# Side-chain replacements in an antibody Fv designed against TsaE

TsaE is a bacterial protein involved in making the tRNA modification threonylcarbamoyladenosine. The site addressed here is mostly loops, with aromatic and charged side chains close together.

Target sequence: MSRTRFITESEAETFALGRALARRLALPATVLFFGELGAGKTVFIRGMCRELDVSPADVRSPSFTLVNEYRGRCRVAHVDLYRLSGPADLESIGYHDLDETADLLLVEWAERLEAAQPGAVEVRMEHLGDDRRRVTIVNGPDGVAAETT

Starting Fv: VH: DVQLQESGPSLVKPSQTLSLTCSVTGDSLDDFDVSWIRKFPGNRLEYMGFVDFSDKTKYNPSLKSRISITRDTSKNQYYLDLNSVTTEDTATYYCANMRLPYWGQGTLVTVSA VL: DIVLTQSPATLSVTPGNSVSLSCRASQSISKFLHWYQQKSHESPRLLIKYSSTLHSGIPSRFSGSGSGTDFTLSINSVETEDFGMYFCQQDYSSNWTFGGGTKLEIK

Predicted structure:
Amino acid sequence: MSRTRFITESEAETFALGRALARRLALPATVLFFGELGAGKTVFIRGMCRELDVSPADVRSPSFTLVNEYRGRCRVAHVDLYRLSGPADLESIGYHDLDETADLLLVEWAERLEAAQPGAVEVRMEHLGDDRRRVTIVNGPDGVAAETT
Amino acid sequence: DVQLQESGPSLVKPSQTLSLTCSVTGDSLDDFDVSWIRKFPGNRLEYMGFVDFSDKTKYNPSLKSRISITRDTSKNQYYLDLNSVTTEDTATYYCANMRLPYWGQGTLVTVSA
Amino acid sequence: DIVLTQSPATLSVTPGNSVSLSCRASQSISKFLHWYQQKSHESPRLLIKYSSTLHSGIPSRFSGSGSGTDFTLSINSVETEDFGMYFCQQDYSSNWTFGGGTKLEIK
């Protein structure tokens, strides 16, 4: 079980780290995001999506529907569980179907999952003040390194 | 540094509409939403509802027929309207982002003839 | 609605002693219970999220435990700044609710 920690000093570095992770993932993959609002999860996800030829401008946190889907070099499903109400909600949004059909499944607010997600990569993000973030990648691929300026 | 601040009347007459504004300053966040919570005399807290960053709303069922929560993205303001108030609606009203979380300072609204 | 019952309603303690506050849910809410502190003339402050996770910036003398229906907030070595109201809050259901609160006061 790998665990790698990064400090990013700007949104650009957080974005670049997202690109670096996506570059090295073996698809299909599930990536679980943990962290408070403003910790940079969406910036990181935009970086991942950019690497997969999805325009960052098209990437935004899902709203009331809980799910957005993007198509780039592969099929990306983007889920936000903040408003999830119990285990039955997970089934009603077709979570298992997304897991089977998407090449990359990105799950924000994964704190709201009750069950273990075997084989998933975890990205844990903390706000350190200003534009600085701590990003911890658990169970990630080897050799992830953020490109900097 | 996100800040929320409530504003509006401190006194409203029974049967009128209570209208409050939540002004948000600081960082612009893609997934910012605003909830309204009130604290009654005696310290009981009640979650009233929210509006999200896509203008979707969810209201406490006990208030559903009387409440409206809206926003104006050009002003970064969020609004609470509570219709047909009674003295039982006397409370301190907070706006909050529950994802952060950050809470406003609260504004006391008294409903009295 | 999911009812959160907090006990005791008032807890008197001498600074330096440790205390535990109880929150009981009317049905299982898994880990989806959060703890807030509210001091006089202040807004609520999040202390503990998801039953046991300490919120950023909160002193380590605060801790939380429990799952399902029974939850506990513990304060080791109470300090004078800890006096005030404590509320539990659930977001398991779409209709979020708060407990009735526990007042922590100086003995």
């Amino acid at each position: 079980m790998s665990r790698t920690r990064f400090i990013t000093e700007s949104e650009a570095e957080t974005f670049a780290l997202g690109r670096a992770l996506a570059r090295r993932l073996a698809l299909p993959a599930t990536v679980l995001f943990f962290g408070e609002l403003g910790a940079g999860k969406t910036v990181f996800i935009r970086g991942m999506c950019r690497e997969l030829d999805v325009s960052p401008a098209d990437v935004r946190s899902p709203s009331f529907t809980l799910v957005n889907e993007y198509r780039g070099r592969c099929r990306v499903a983007h889920v936000d569980l903040y408003r999830l109400s119990g285990p039955a909600d997970l089934e009603s949004i077709g979570y298992h179907d997304l897991d089977e059909t998407a090449d990359l499944l990105l799950v924000e607010w994964a704190e709201r999952l009750e069950a273990a997600q075997p084989g998933a990569v975890e990205v844990r993000m903390e706000h350190l003040g200003d534009d600085r973030r701590r990003v911890t990648i658990v169970n990630g691929p080897d050799g992830v390194a953020a490109e900097t300026t | 540094d996100v800040q929320l601040q409530e504003s509006g009347p401190s006194l409203v007459k029974p049967s009128q509409t209570l209208s409050l504004t939540c002004s948000v300053t600081g960082d612009s966040l893609d997934d910012f939403d605003v909830s309204w919570i009130r604290k009654f005399p005696g310290n009981r807290l009640e979650y009233m509802g929210f509006v999200d960053f896509s203008d979707k709303t969810k209201y406490n069922p006990s208030l559903k027929s009387r409440i409206s929560i809206t926003r104006d993205t050009s002003k970064n303001q969020y609004y609470l309207d509570l219709n047909s108030v009674t003295t039982e609606d006397t409370a301190t009203y907070y706006c909050a982002n529950m994802r952060l979380p950050y809470w406003g300072q609260g504004t006391l609204v008294t409903v009295s003839a | 609605d999911i009812v959160l019952t907090q006990s005791p309603a008032t807890l008197s303690v001498t600074p330096g002693n440790s205390v535990s506050l109880s929150c009981r849910a009317s049905q299982s809410i898994s880990k989806f219970l959060h703890w807030y502190q509210q001091k006089s003339h202040e807004s609520p402050r999040l202390l503990i999220k998801y039953s046991s996770t300490l919120h950023s910036g909160i002193p380590s003398r605060f801790s939380g435990s429990g799952s399902g229906t029974d939850f506990t907030l513990s304060i080791n070595s109470v300090e004078t700044e800890d006096f005030g109201m404590y509320f539990c809050q659930q977001d398991y259901s779409s209709n979020w609710t708060f407990g009735g609160g526990t007042k922590l006061e100086i003995k």

All structures and binding outcomes here come from computation, and none has been measured. Binder residues are marked HC (heavy chain) or LC (light chain) and numbered sequentially along each chain; unmarked residues belong to TsaE. Each variant is compared with the baseline, the best design up to that point.

## Variant 1

HC Phe53His, HC Arg99Tyr and LC Ser93Thr are combined. HC Phe53 rests on Ser63, and LC Ser93 grazes Ser85. HC Arg99, in CDR-H3, lies against Leu37, Tyr82 and Trp109, forms a salt bridge with Asp80 and has a backbone hydrogen bond to Tyr82.

The variant ranks far worse, with no reliable pose. Losing the well-connected arginine is a plausible cause, since tyrosine cannot supply its charge.

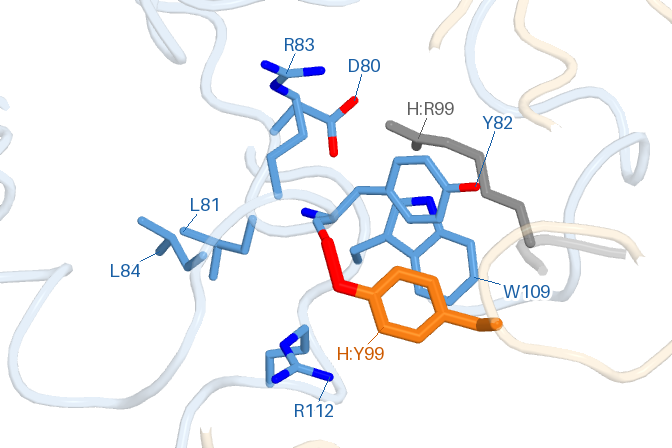
HC Arg99Tyr near Asp80, Tyr82 and Trp109, with the old side chain gray, the new one orange and target residues blue. Throughout, dashed lines are the polar contacts of just the one model drawn; the text counts only contacts that most of the models share.

## Variant 2

The replacements are HC Ser35Arg, HC Arg99Gly and LC Tyr92Val. HC Ser35 just reaches Arg83, HC Arg99 bridges to Asp80, and LC Tyr92 lies on Gly86, their backbones hydrogen-bonded.

It ranks far worse and cannot be placed confidently. Glycine removes the arginine side chain entirely, while HC Arg35 may be repelled by Arg83.

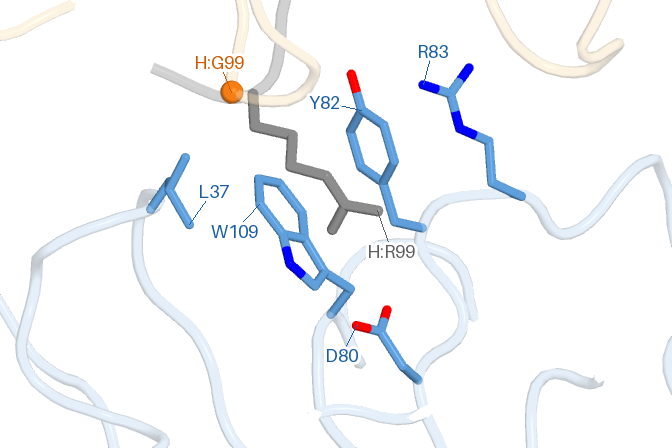
HC Arg99Gly beside Asp80, Tyr82 and Trp109.

## Variant 3

HC Arg99Gly now accompanies HC Ser54Thr and HC Asn97Gln. HC Ser54 and HC Asn97 make only marginal contact, with Ser63 and Leu37 respectively.

The ranking is far worse, and the binding mode is uncertain. Because the other replacements are conservative and peripheral, the missing arginine is the likeliest explanation.

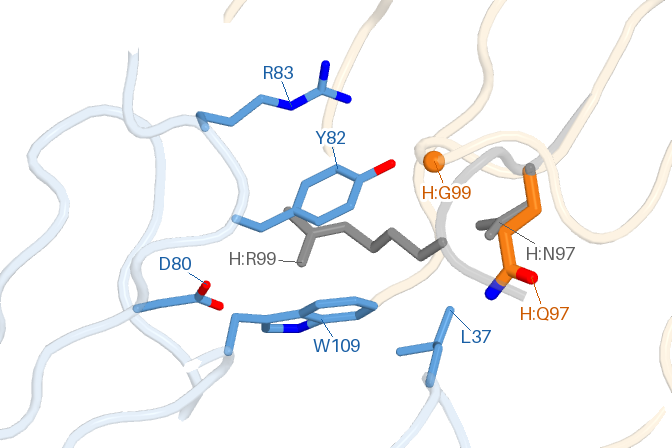
HC Arg99Gly and HC Asn97Gln near Leu37, Asp80 and Tyr82.

## Variant 4

HC Phe53His and HC Arg99Tyr are joined by HC Met98Arg. The first two alter the contacts with Ser63 and Asp80; HC Met98 has a backbone hydrogen bond to Tyr82.

This combination ranks far worse, without a dependable pose. An arginine one position earlier apparently does not substitute for HC Arg99, perhaps because neighboring side chains point in different directions.

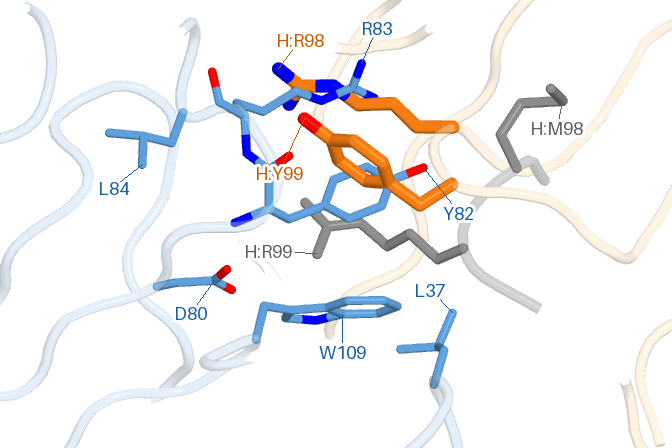
HC Arg99Tyr and HC Met98Arg around Asp80, Tyr82 and Arg83.

## Variant 5

This variant carries HC Phe50Arg, HC Phe53Leu and LC Ser94Thr. In CDR-H2, HC Phe50 lies against Arg83 and HC Phe53 against Ser63. LC Ser94 hydrogen-bonds to Ser85 through its backbone.

It ranks far worse, and no convincing complex emerges. Both aromatic rings are gone, and a positive charge replaces the one beside Arg83, which probably disfavors that contact.

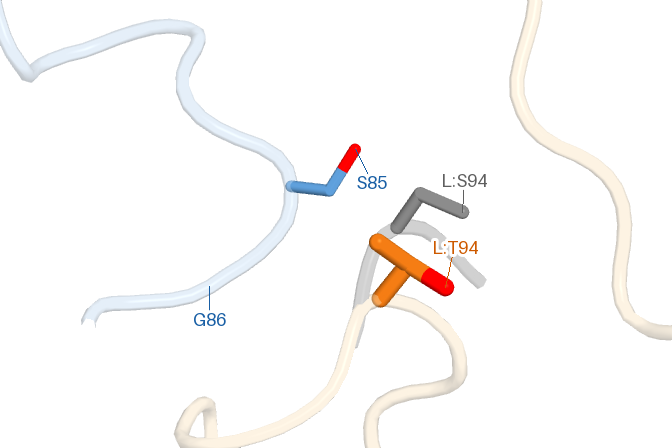
LC Ser94Thr next to Ser85 and Gly86.

## Variant 6

HC Asn97Arg, HC Leu100Thr and LC Tyr92Leu are tested together. HC Asn97 brushes Leu37, HC Leu100 packs against it, and LC Tyr92 covers Gly86.

The result ranks far worse, with the pose unresolved. Threonine offers Leu37 less hydrophobic surface, and leucine, like the valine tried earlier, lacks the flat ring of LC Tyr92. Either loss could matter, as could the added charge.

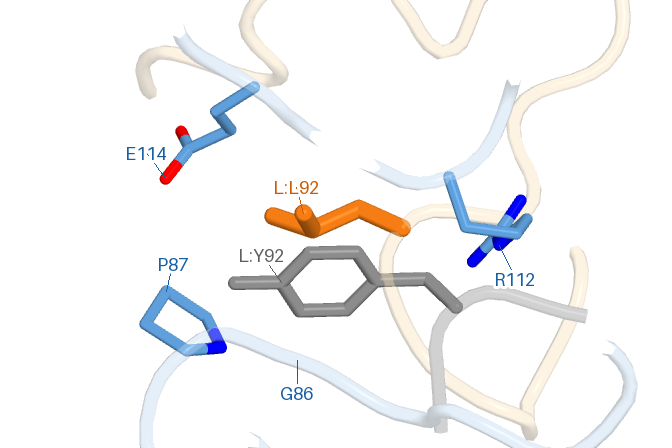
LC Tyr92Leu near Gly86, Pro87 and Glu114.

## Variant 7

LC Lys49Arg and LC Tyr50Phe change adjacent positions. LC Lys49, a framework residue, forms a salt bridge with Glu36, and LC Tyr50 in CDR-L2 lies against Glu111 and Arg112.

The variant ranks better and becomes the baseline. Both new side chains pack against Trp109, and LC Phe50 also contacts Glu111. HC Arg99 releases Leu37 and Trp109, and LC Phe32 leaves Glu114. A flat guanidinium group and a ring without a hydroxyl may suit the tryptophan surface, though their contributions cannot be separated.

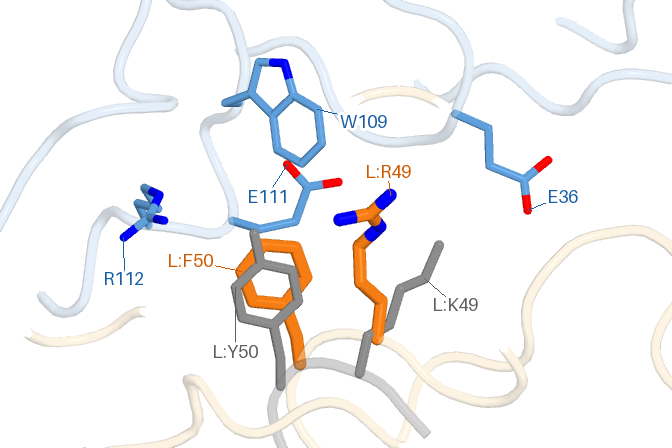
LC Tyr50Phe and LC Lys49Arg with Glu36, Trp109, Glu111 and Arg112.

## Variant 8

The replacements are HC Met98Phe, LC Phe32Met and LC Ser94Gly. In the baseline, HC Met98 only skims Tyr82, LC Phe32 rests on Arg112, and LC Ser94 has its backbone hydrogen bond to Ser85.

This set ranks better, and all three are carried forward. HC Phe98 packs against Tyr82 and Arg83, LC Met32 keeps the Arg112 contact, and LC Gly94 hardly meets Ser85. The pose shifts: HC Phe53 reaches Arg83, HC Asn97 hydrogen-bonds to Tyr82, and HC Arg99 bonds to its backbone. HC Asp30 loses a salt bridge with Arg46, HC Phe50 leaves Arg83, and HC Lys56 leaves Phe64. The new ring may help, since aromatic faces suit both tyrosine and arginine.

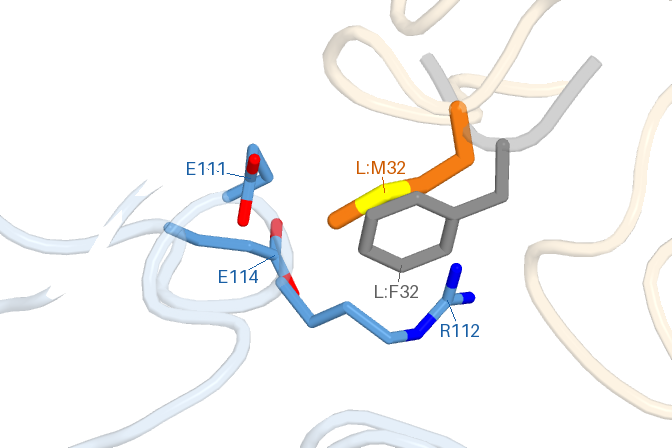
LC Phe32Met beside Glu111, Arg112 and Glu114.

## Variant 9

HC Phe53Met is paired with HC Tyr102Trp. HC Phe53 now spans Ser63, Phe64 and Arg83, whereas HC Tyr102 has only slight contact with Leu37.

The pair ranks far worse and yields no trustworthy pose. Methionine is hydrophobic but, like leucine, has no ring to set against Phe64 and Arg83. The bulkier tryptophan could also contribute.

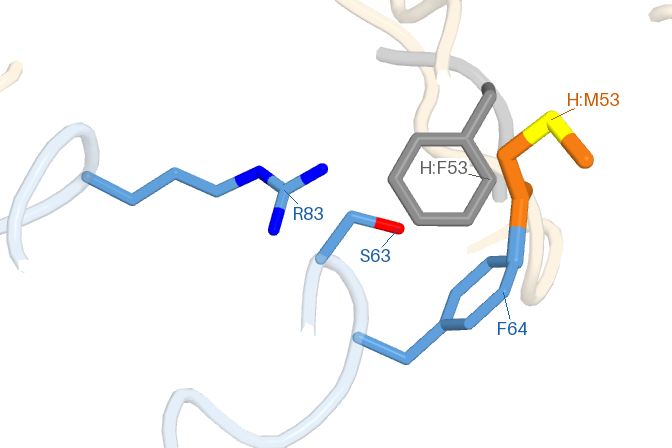
HC Phe53Met facing Ser63, Phe64 and Arg83.

## Variant 10

HC Val34Ala, HC Pro101Arg and LC Ser93Thr are introduced. Neither HC residue has a consistent target contact, and LC Ser93 lightly touches Ser85 and Gly86.

The variant ranks better and replaces the baseline. HC Arg101 packs against Glu36 and forms a salt bridge with it, LC Thr93 hydrogen-bonds to the Ser85 backbone, and HC Ala34 stays clear of the target. Hydrogen bonds from LC His55 and LC Ser56 to Glu36 disappear, as does that from HC Asn97 to Tyr82. The new charge pair may outweigh these losses. LC Ser93Thr also occurs in variant 1, so it is unlikely to explain that result alone.

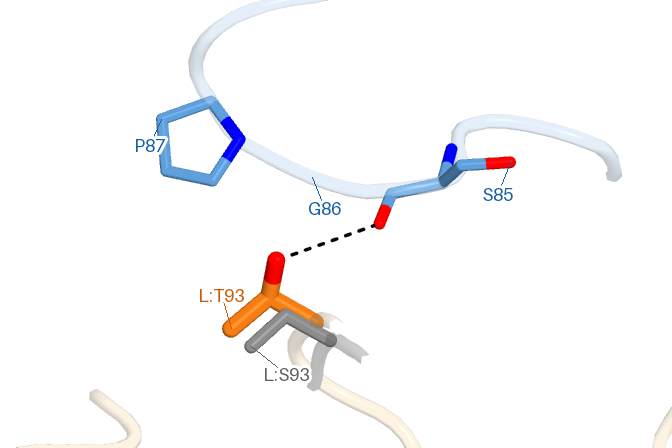
LC Ser93Thr alongside Ser85, Gly86 and Pro87.

## Variant 11

This variant combines HC Asn97Lys, LC Arg49Pro and LC Phe50Tyr. HC Asn97 grazes Leu37 and Tyr82, LC Arg49 now forms a salt bridge with Glu36, and LC Phe50 lies against Trp109, Glu111 and Arg112.

It ranks worse. HC Lys97 makes no lasting contact, LC Pro49 scarcely reaches Glu36, and LC Tyr50 loses Trp109. HC Phe32 gains Leu37 and Tyr82, but HC Phe53 leaves Ser63 and HC Phe98 leaves Arg83. HC Asp33 trades its Arg83 salt bridge for a hydrogen bond to Tyr82. The lost charge pairs and ring contacts probably account for the decline.

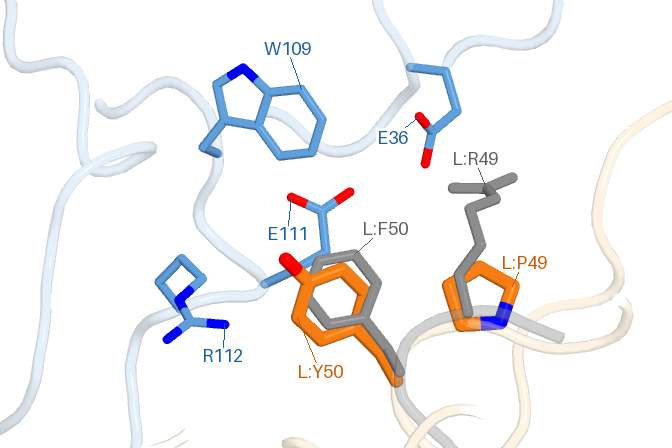
LC Phe50Tyr and LC Arg49Pro near Glu36, Trp109 and Glu111.

## Variant 12

HC Phe98Leu, HC Arg99Tyr and HC Tyr102Gln all fall in CDR-H3. HC Phe98 packs against Tyr82 and Arg83, and HC Tyr102 brushes Leu37. HC Arg99 now hydrogen-bonds to the backbones of Tyr82 and Leu84 and lies against Tyr82 and the like-charged Arg112.

The variant ranks far worse. HC Leu98 only skims Arg83, HC Gln102 has no regular contact, and HC Tyr99 keeps the Tyr82 packing without the hydrogen bonds. Packing alone seems insufficient there, although losing the neighboring phenylalanine may share responsibility.

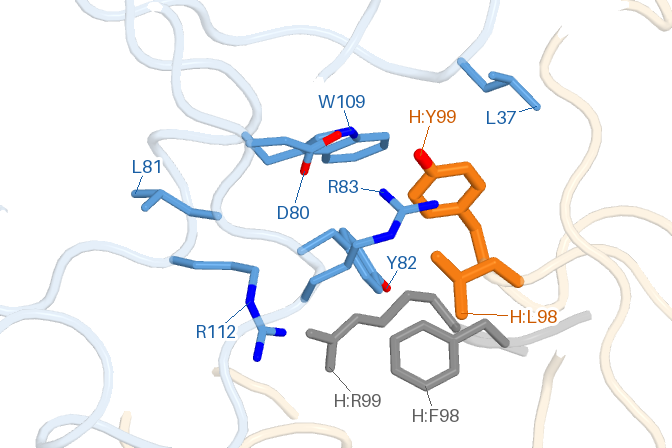
HC Arg99Tyr and HC Phe98Leu with Tyr82, Arg83 and Arg112.

## Variant 13

HC Asp33Ile accompanies LC Thr93Phe. HC Asp33 in CDR-H1 forms the salt bridge with Arg83, and LC Thr93 hydrogen-bonds to the Ser85 backbone.

A far worse ranking follows, with no well-defined pose. Neither hydrophobic side chain can reproduce the polar interaction it replaces, which is the probable cost.

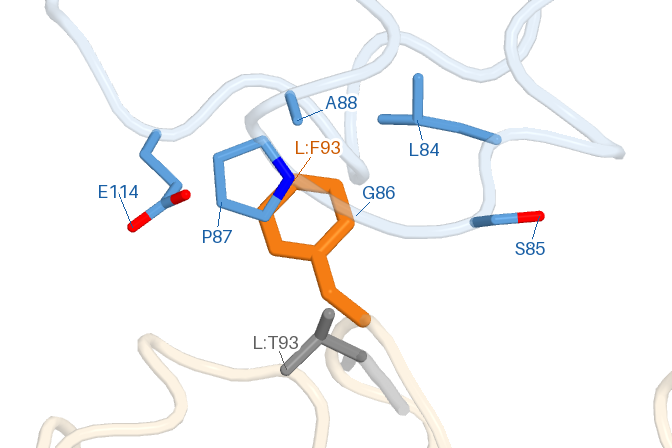
LC Thr93Phe near Ser85, Gly86 and Pro87.

## Variant 14

The replacements are HC Asp33Glu, HC Arg99His and LC Ser30Ala. The original residues respectively pair with Arg83, bond to the Tyr82 and Leu84 backbones, and contact Glu114.

It ranks far worse, and its placement is uncertain. Histidine lacks arginine's reach and array of hydrogen-bond donors. Glutamate keeps the negative charge but extends it farther, which may also disturb the fit.

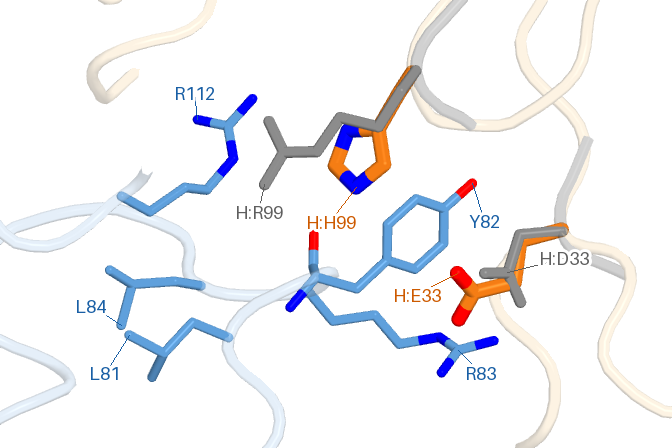
HC Arg99His and HC Asp33Glu around Tyr82, Arg83 and Leu84.

## Variant 15

HC Phe53Lys is combined with LC Asp91Trp. HC Phe53 covers Ser63, Phe64 and Arg83. LC Asp91, in CDR-L3, holds Arg112 through a salt bridge and a backbone hydrogen bond.

These replacements rank far worse and give no reliable complex. Both target arginines plausibly suffer: Arg83 is offered a like charge instead of a ring, and Arg112 loses its acidic partner.

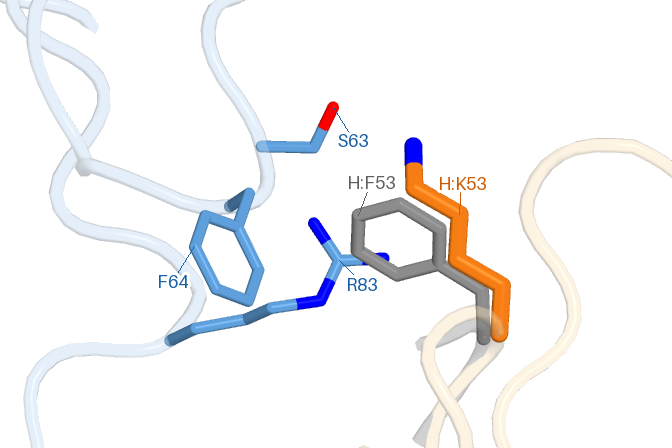
HC Phe53Lys beside Ser63, Phe64 and Arg83.

## Variant 16

HC Arg99Asn, LC Phe50Trp and LC Asp91Tyr are made together. All three original residues contact Arg112; HC Arg99 also bonds to the Tyr82 and Leu84 backbones, and LC Phe50 meets Trp109 and Glu111.

The variant ranks far worse, with no credible pose. Asparagine is probably too short to replace arginine, tyrosine cannot form the salt bridge, and tryptophan may crowd the site.

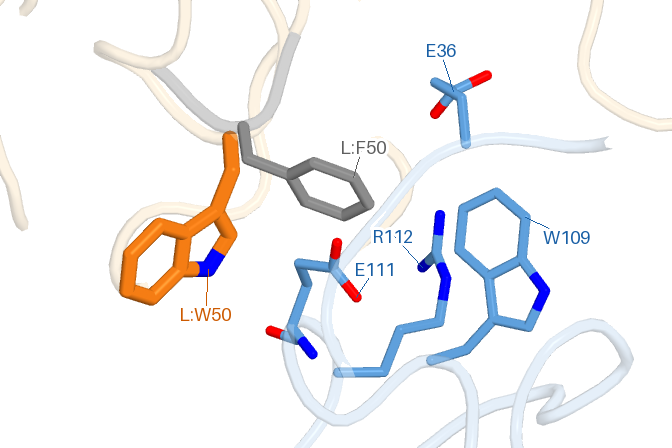
LC Phe50Trp near Trp109, Glu111 and Arg112.

## The resulting design

Variant 10 is the best design overall. It ranks far better than the starting Fv, and its predicted interface is confident. It carries HC Val34Ala, HC Met98Phe and HC Pro101Arg, together with LC Phe32Met, LC Lys49Arg, LC Tyr50Phe, LC Ser93Thr and LC Ser94Gly.

Final Fv: VH: DVQLQESGPSLVKPSQTLSLTCSVTGDSLDDFDASWIRKFPGNRLEYMGFVDFSDKTKYNPSLKSRISITRDTSKNQYYLDLNSVTTEDTATYYCANFRLRYWGQGTLVTVSA VL: DIVLTQSPATLSVTPGNSVSLSCRASQSISKMLHWYQQKSHESPRLLIRFSSTLHSGIPSRFSGSGSGTDFTLSINSVETEDFGMYFCQQDYTGNWTFGGGTKLEIK

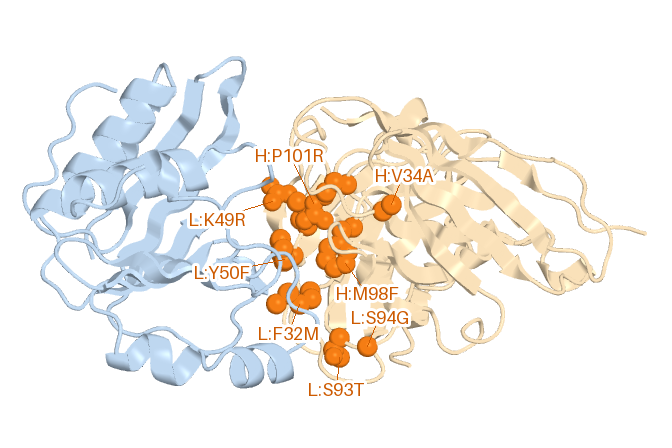
The final complex, with TsaE pale blue, the Fv pale orange and side chains that differ from the start as orange spheres.

## What TsaE favors in a binder

Every variant changes several residues, so preferences at individual positions are inferences.

The predictions favor HC Arg99, whose long side chain can donate hydrogen bonds to the Tyr82 and Leu84 backbones. Every variant that replaces it ranks far worse. They also favor complementary charges: HC Asp33 for Arg83, LC Asp91 for Arg112, and HC Arg101 and LC Arg49 for Glu36.

Phenylalanine is the preferred packing residue at HC 53 against Phe64 and Arg83, at HC 98 against Tyr82 and Arg83, and at LC 50 against Trp109, Glu111 and Arg112. In CDR-L3, LC Tyr92 packs against Pro87 and hydrogen-bonds to Glu114, while the small, polar LC Thr93 suits the Ser85 backbone. Methionine at LC 32 and glycine at LC 94 are accommodated.

The predictions argue against exchanging the interface rings at HC 53, HC 98 and LC 92 for aliphatic side chains, placing positive charge at HC 35, 50, 53 or 98 near Arg83, or substituting hydrophobic bulk for the aspartates that pair with the target's arginines.